# Designing a nanobody against a RelE/ParE family toxin

The target is a type II toxin-antitoxin system RelE/ParE family toxin from Verrucomicrobiaceae.

Target sequence: MKVYFTDAARFESMEAHRWYLERSEKAAEGFLTCLEQATEWIAKHPATGRPLSERTRRHLMKVFPYLVIYRILQDAIWIIGVVHEKRDPHHWRHLL

Starting nanobody, numbered sequentially along the chain: QVQLQESGGGLVQAGGSLRLSCAASGNISGIEVYGWYRQAPGKEREFVAGIAGSYTRYADSVKGRFTISRDNAKNTVYLQMNSLKPEDTAVYYCAAYNFRLFKYYWGQGTQVTVSS

Co-folded model of the target and the binder:
Amino acid sequence: MKVYFTDAARFESMEAHRWYLERSEKAAEGFLTCLEQATEWIAKHPATGRPLSERTRRHLMKVFPYLVIYRILQDAIWIIGVVHEKRDPHHWRHLL
Amino acid sequence: QVQLQESGGGLVQAGGSLRLSCAASGNISGIEVYGWYRQAPGKEREFVAGIAGSYTRYADSVKGRFTISRDNAKNTVYLQMNSLKPEDTAVYYCAAYNFRLFKYYWGQGTQVTVSS
Repeated sequence: MKVYFTDAARFESMEAHRWYLERSEKAAEGFLTCLEQATEWIAKHPATGRPLSERTRRHLMKVFPYLVIYRILQDAIWIIGVVHEKRDPHHWRHLL
Repeated sequence: QVQLQESGGGLVQAGGSLRLSCAASGNISGIEVYGWYRQAPGKEREFVAGIAGSYTRYADSVKGRFTISRDNAKNTVYLQMNSLKPEDTAVYYCAAYNFRLFKYYWGQGTQVTVSS
């Protein structure tokens, strides 16, 4: 399935990556690799993420404490959020 | 190659306002994500506000006081800063991101000083 990122997901992905990059190039590279692996997994197995609503699911990234929030629409995957798992849910509930 | 030029910084009294500008030039066709960051003396650089298309996000410390906006025709991003406090004193940096490449470009910074 094709995978797209919303504006919000693009911003939050880059901000998370920047946070790691300012602390460790190795961690930043690992974050990008794990994000790519998560999107590939979701594209192949879209029903395995934990449901948040009828069409919205969450997938926990490996290694990094980030949730990938996604929606399945018309044979495509939309990544609508990339959020730290300890971030207060009220910051991303509007994505549901 | 992307170049970012901040402007609009200066000295202002508490309660005042400033508008920062960040003009982007060069190969900007792939740049769709912008952010403002700040660094006070002795502190780490912190996120202030970001914009991607119609999506905006603010640090909790500036919500309701600061507004990020973008003029695509001028390739310029703005930060409207209202109700300024002494704790807003910092060097403010504009950043641009190429999401496809995960590549970052930074301006040189502009000083904002808020006196009591």

All structures and binding effects here come from computation, not experiment.

## 1. G50S, G53R, Y55I

We begin in the nanobody's CDR2. Gly50 and Gly53 graze the target's Phe11 and Asp7, respectively, while Tyr55 lies against its Asp7, Ala8 and Phe11 and hydrogen-bonds to Glu12.

The result is a large predicted loss, so the starting design remains our reference, the best so far. No reliable binding pose emerges. Crowding at the glycines or removal of the ring could be responsible.

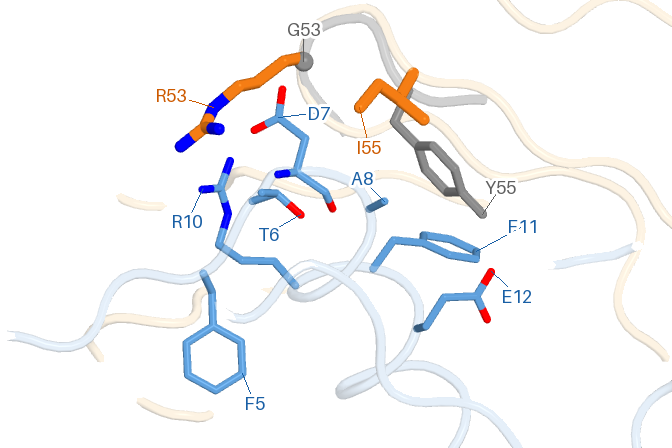
Y55I and G53R overlaid on the reference pose near target Asp7, Phe11 and Glu12, with old side chains gray, new ones orange and target residues blue. Each close-up shows one of several predicted models, with close polar atoms joined by dashes; the text follows the consensus of the predictions, so the two can differ.

## 2. V33I, R57K

Val33 in CDR1 touches the target's Phe11 and Met14. Arg57 in CDR2 meets target Phe11 and forms a salt bridge with Glu12, but sits near the like-charged Arg87.

This variant outperforms in silico, and both edits enter the reference. Ile33 contacts Arg10 and Phe11, while Lys57 keeps the salt bridge and the same positive neighbor. The larger isoleucine may fit better, though we cannot separate the two edits.

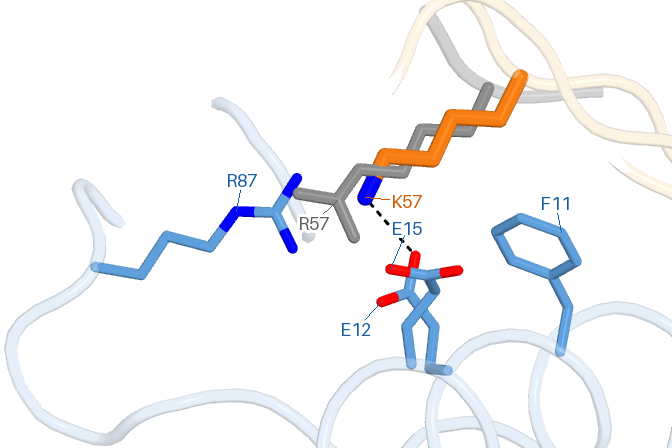
R57K beside target Phe11, Glu12 and Arg87.

## 3. I33V, Y97W, Y104D

We undo the Ile33 edit, beside target Arg10 and Phe11, and change two CDR3 tyrosines. Tyr97 touches the target's Met14 and hydrogen-bonds to Glu15. Tyr104 spreads across its Met14, His17, Arg18 and Leu21, making several hydrogen bonds.

By the model, this variant is much less likely to bind. Trp97 reaches Ser13, Met14 and His17, but Asp104 only skims Arg18 and Leu21. A short, charged side chain probably covers this helical surface poorly.

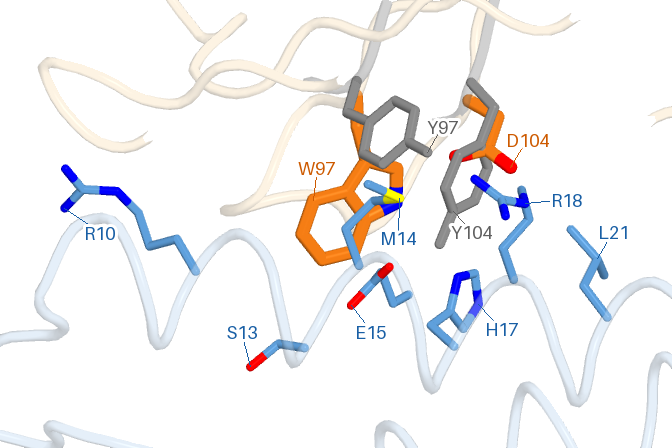
Y104D and Y97W along target Met14, His17, Arg18 and Leu21.

## 4. A52N, Y97E, Y104E

Ala52 in CDR2 rests on the target's Asp7. It becomes asparagine, and both tyrosines over target Met14 become glutamate.

These edits are expected to reduce affinity sharply. The model cannot place the nanobody with confidence, perhaps because burying two carboxylates near a methionine is costly.

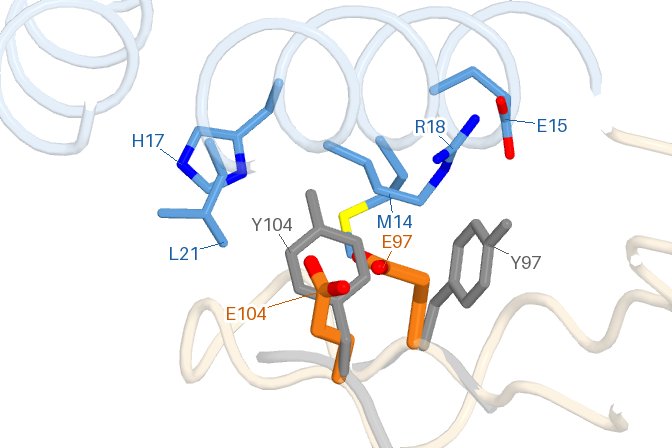
Y104E and Y97E overlaid on the reference pose near target Met14, Glu15 and Arg18.

## 5. Y104M

Now Tyr104 changes alone, giving up the ring and hydroxyl that lie along the target from Met14 to Leu21.

We get a predicted gain, and Met104 joins the reference. It contacts just Met14 and Arg18, while the nanobody's Tyr97 moves its hydrogen bond from target Glu15 to His17. A flexible, nonpolar chain may let its neighbors settle better, even though it touches less itself.

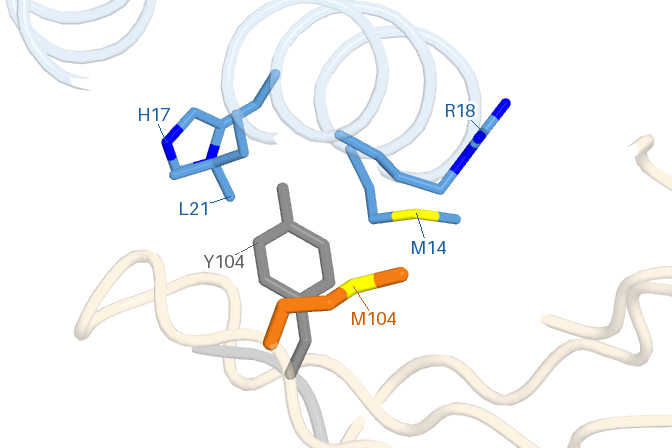
Y104M beside target Met14, His17, Arg18 and Leu21.

## 6. A52S, Y97F, F102Y

This variant adds two hydroxyls and removes one. Ala52 touches the target's Asp7, Tyr97 bonds to its His17, and Phe102 in CDR3 leans on its Leu32.

It underperforms badly in silico. Ser52 gains a hydrogen bond to Asp7, and Tyr102 adds contacts with Ser13 and His17. However, Phe97 cannot bond to His17, and the nanobody's Ser54 loses its backbone hydrogen bond to Asp7. Those losses may outweigh the additions.

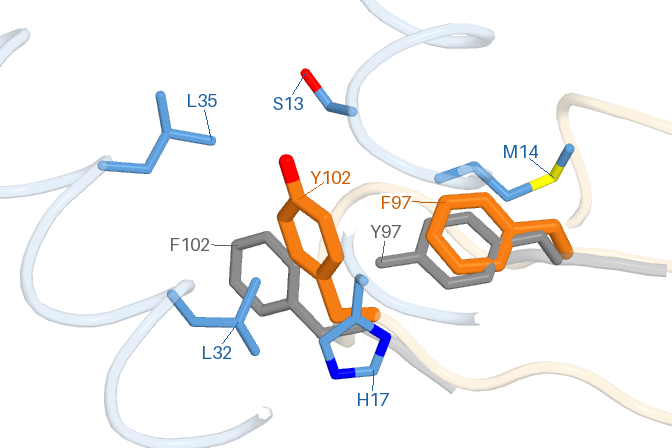
F102Y and Y97F near target Met14, His17 and Leu32.

## 7. I33V, Y97W, R100N

Ile33 now touches the target's Arg10, Phe11 and Met14, and Tyr97 its Met14 and His17. Arg100 in CDR3 has no lasting partner.

A large predicted loss follows. Yet Val33 and Trp97 keep those contacts, including the His17 hydrogen bond, and Asn100 stays unengaged. Ser54's backbone bond to target Asp7 disappears, but the contacts otherwise explain little.

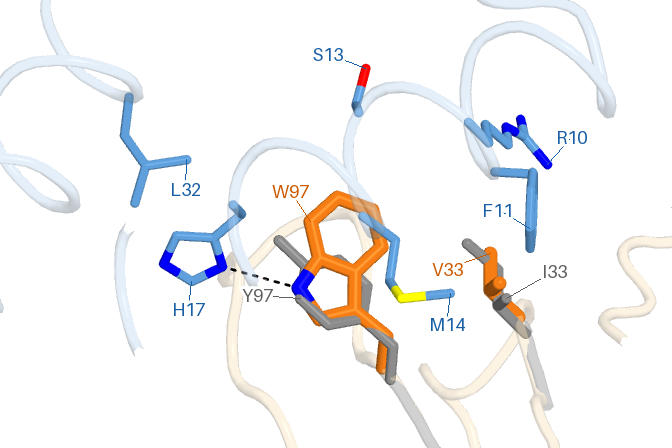
Y97W and I33V near target Arg10, Phe11, Met14 and His17.

## 8. K57L, Y97T, M104I

Here we replace Lys57 on the target's Phe11, Tyr97 on its Met14 and His17, and Met104 on its Met14 and Arg18.

The model finds binding far less likely and offers no dependable pose. Threonine and isoleucine both branch near the backbone and may lack the reach of the residues they replace.

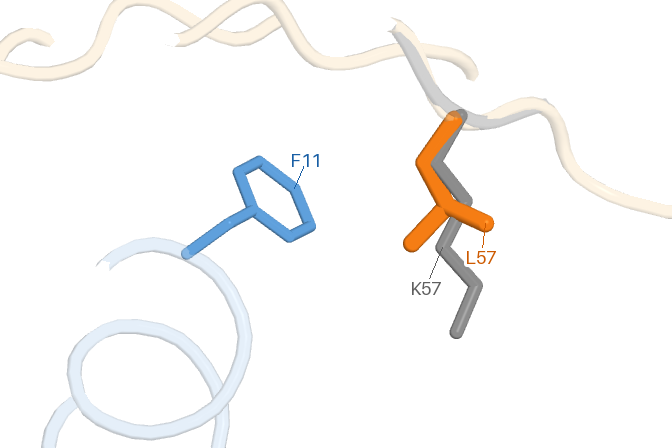
K57L overlaid on the reference pose beside target Phe11.

## 9. A52P, G53A

Back in CDR2, Ala52 contacts the target's Asp7, and Gly53 just brushes it.

Affinity is expected to fall steeply. Pro52 meets Phe11 instead, and Ala53 still hardly reaches Asp7. Nearby, Ser54 loses its backbone bond to Asp7 and Tyr55 leaves Phe11. Both edits restrict the backbone, which may distort the loop.

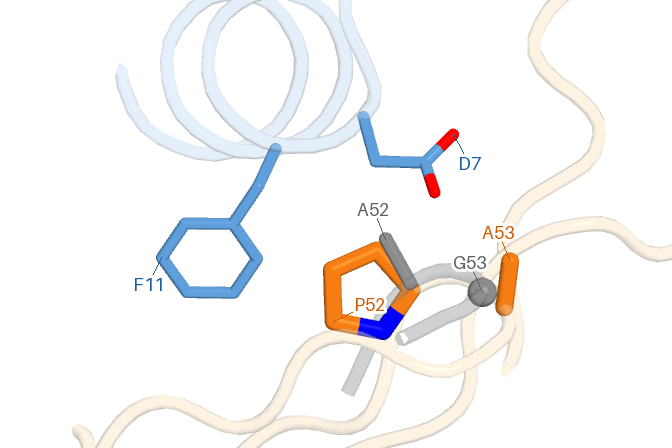
A52P and G53A near target Asp7 and Phe11.

## 10. N98D

Asn98 in CDR3 makes no consistent contact with the target.

Predicted binding is essentially unchanged, and we keep the reference. Asp98 finds no partner either, which probably explains why the added charge matters so little.

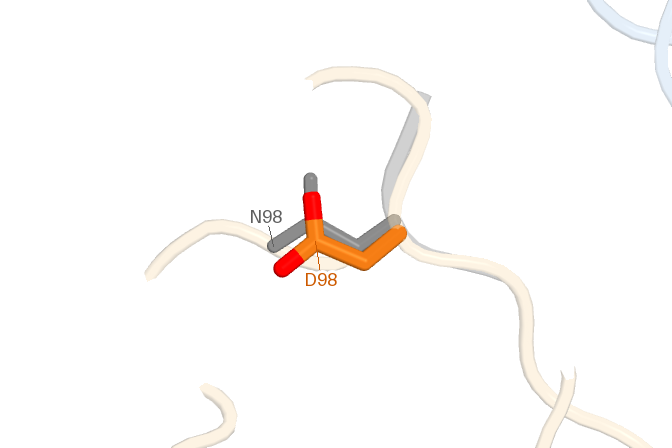
N98D, with no target residue close enough to show.

## 11. E32D, G53N, Y97H

Glu32 in CDR1 forms a salt bridge with the target's Arg10. We shorten it, and also change Gly53 near target Asp7 and Tyr97 on Met14 and His17.

The variant underperforms in silico. Asp32 keeps the salt bridge and Asn53 hydrogen-bonds to Asp7, but Ser54's backbone bond there is gone. His97 lets go of target His17, and Met104 of Met14. A looser CDR3 fit may contribute.

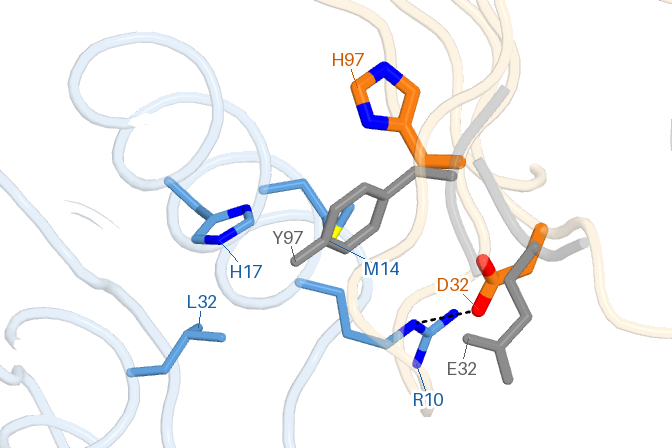
Y97H and E32D near target Arg10, Met14 and His17.

## 12. F102V

This single edit shrinks Phe102, the CDR3 ring against the target's Leu32.

By the model, binding becomes less likely. Val102 still touches Leu32 and adds His17, while Ser54's backbone bond to target Asp7 is lost. Valine probably fills this hydrophobic spot less fully.

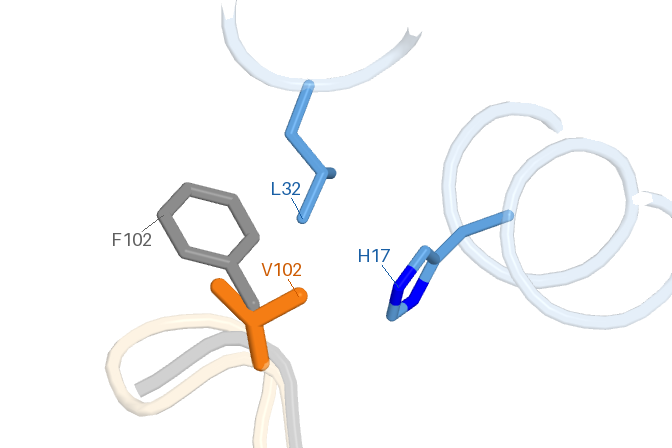
F102V beside target His17 and Leu32.

## 13. G50D, Y55R, K57H

All three of these CDR2 residues border the target's Phe11, Gly50 only faintly. Tyr55 also covers Asp7 and Ala8.

The predicted loss is large. The nanobody shifts, with Asp50 forming a salt bridge to target Arg18, His57 grazing that arginine, and Arg55 retaining only Phe11. Framework Tyr37 loses its hydrogen bond to target Glu15. Charges around Phe11 seem to disrupt the original fit.

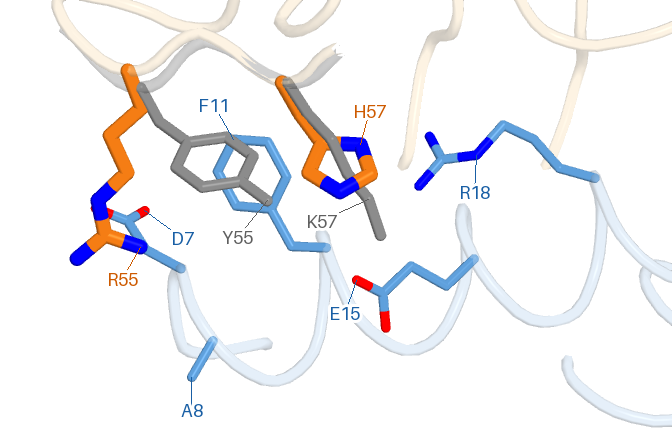
Y55R and K57H near target Phe11 and Arg18, with the earlier nanobody overlaid on the new pose.

## 14. I33L, Y55F

These edits are conservative. Ile33 sits on the target's Arg10, Phe11 and Met14, and Tyr55 on its Asp7, Ala8 and Phe11.

Together they are expected to reduce affinity. Leu33 keeps the same partners, but Phe55 loses Asp7, as does Ser54's backbone. CDR2 may be less well seated, though either edit could be the cause.

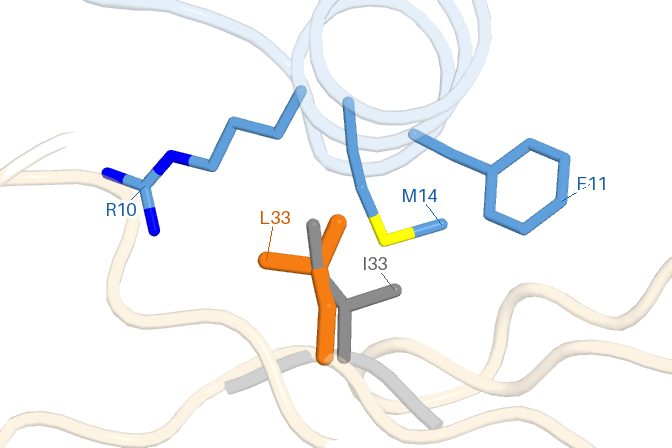
I33L beside target Arg10, Phe11 and Met14.

## 15. A52P, Y97S

We change Ala52, on the target's Asp7, along with Tyr97, on its Met14 and His17.

This pair underperforms in silico. Pro52 again meets Phe11, with Ser54 losing its bond to Asp7 and Tyr55 its contact with Phe11. Ser97 touches only Met14. The nanobody's Phe99 and Phe102 gain contacts with Met14, apparently without making up the difference.

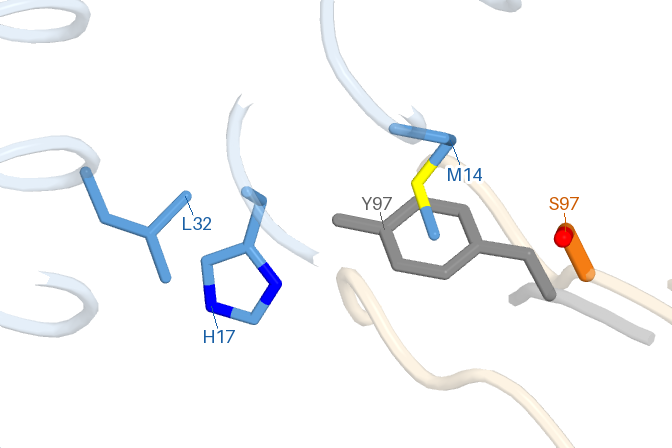
Y97S near target Met14, His17 and Leu32.

## 16. I33V, G53N, Y55Q

Ile33 and Tyr55 both contact the target's Phe11, while Gly53 lies at the edge of Asp7.

The model rates this variant far less likely to bind. The pose moves, and although Asn53 bonds to Asp7, Gln55 has no stable contact. Val33 and framework Phe47 both miss Phe11, suggesting that a new hydrogen bond cannot replace this hydrophobic cluster.

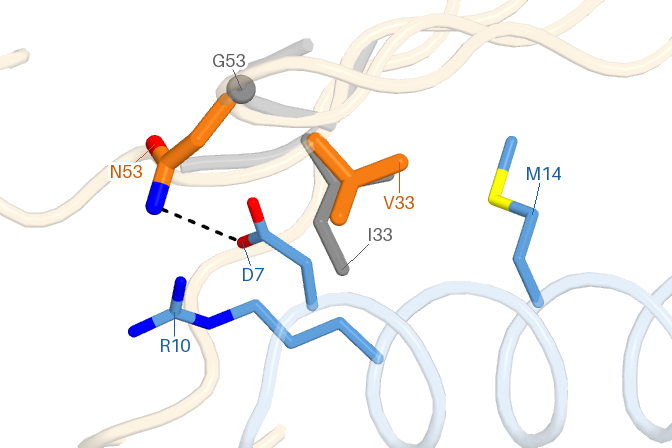
I33V and G53N near target Asp7, Arg10 and Met14, with the earlier nanobody overlaid on the new pose.

## 17. I51Y, Y55F, F99W

Ile51 in CDR2 scarcely reaches the target's Phe11, and Tyr55 covers its Asp7, Ala8 and Phe11. Phe99 in CDR3 nestles against target Phe5, Arg10 and Ser13.

These edits are expected to enhance affinity, and all three enter the reference. Each new residue keeps its predecessor's contacts, and Ser54 gains another hydrogen bond to Asp7. Tryptophan's broader ring may fill its site better, but the credit is shared. Phe55 also appeared in variant 14, so its value may depend on context.

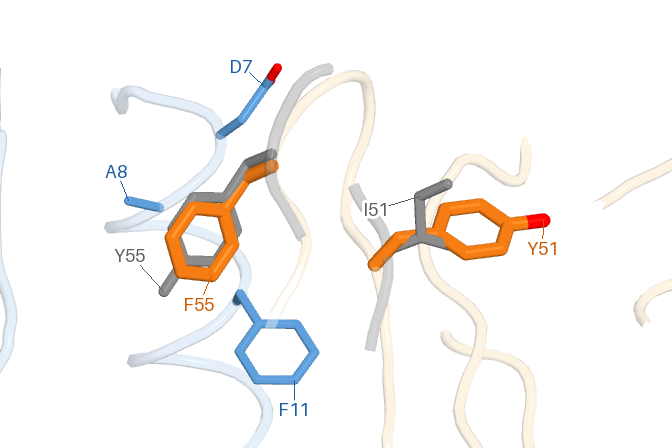
Y55F and I51Y near target Asp7, Ala8 and Phe11.

## 18. W99L

Trp99, against the target's Phe5, Arg10 and Ser13, now changes alone.

The outcome is a predicted loss. Leu99 holds on to Arg10 only, which suggests that a large ring is needed to span the site.

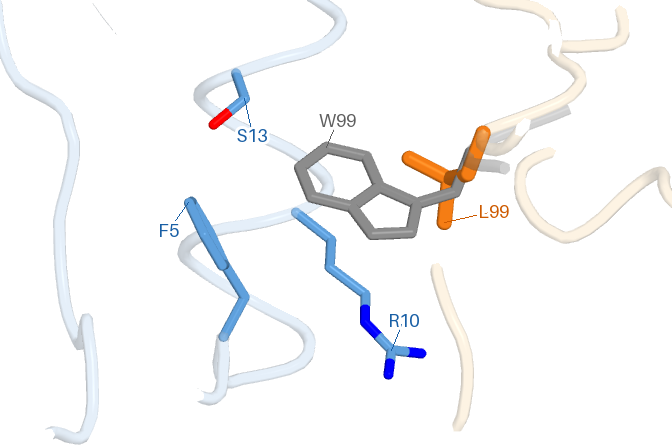
W99L beside target Phe5, Arg10 and Ser13.

## 19. I33L, Y97S

In this reference, Ile33 touches the target's Arg10 and Met14, and Tyr97 still bonds to its His17.

The variant is less likely to bind, by the model. Leu33 adds Phe11, but Ser97 loses His17, and Ser54 loses both hydrogen bonds to target Asp7. Those missing polar contacts may account for the decline.

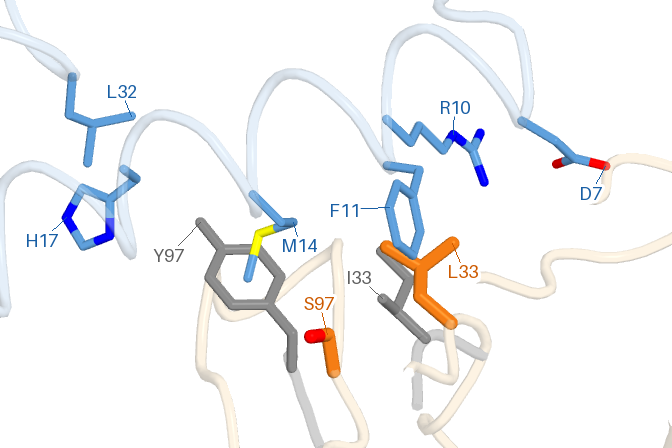
I33L and Y97S near target Arg10, Phe11, Met14 and His17.

## What this target wants

The best design is variant 17, carrying V33I, I51Y, Y55F, R57K, F99W and Y104M. It far outperforms the start in silico, with a confidently modelled interface.

Final sequence: QVQLQESGGGLVQAGGSLRLSCAASGNISGIEIYGWYRQAPGKEREFVAGYAGSFTKYADSVKGRFTISRDNAKNTVYLQMNSLKPEDTAVYYCAAYNWRLFKMYWGQGTQVTVSS

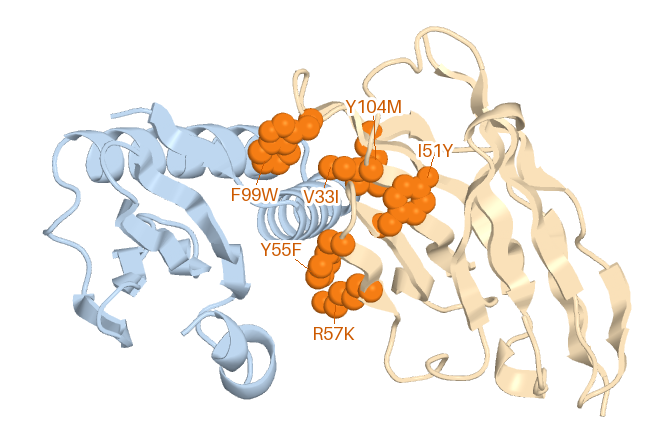
The final complex, with the target pale blue, the nanobody pale orange and side chains that differ from the start as orange spheres.

The predictions favor covering the target helix from Asp7 to Arg18 with mostly nonpolar and aromatic side chains. The nanobody's Phe47, Ala52 and a ring at 55 surround target Phe11, joined by Lys57, while Ile33 covers Arg10 and Met14. In CDR3, single edits support tryptophan over leucine at 99, phenylalanine over valine at 102, and flexible methionine over tyrosine at 104. Tyr97 looks worth keeping, since every variant replacing it scores below its reference, though always with other edits.

Polar contacts complete the modelled interface: nanobody Glu32 with target Arg10, Ser54 with Asp7, Tyr37 with Glu15, Tyr97 with His17, and Glu44 with Arg23.

With the caution that these changes come in combinations, the predictions argue against acids at 97 and 104, nonaromatic residues at 55, and proline or added bulk at 52 and 53. They favor preserving the fit around target Phe11 and Met14 over adding new salt bridges or hydrogen bonds at its expense.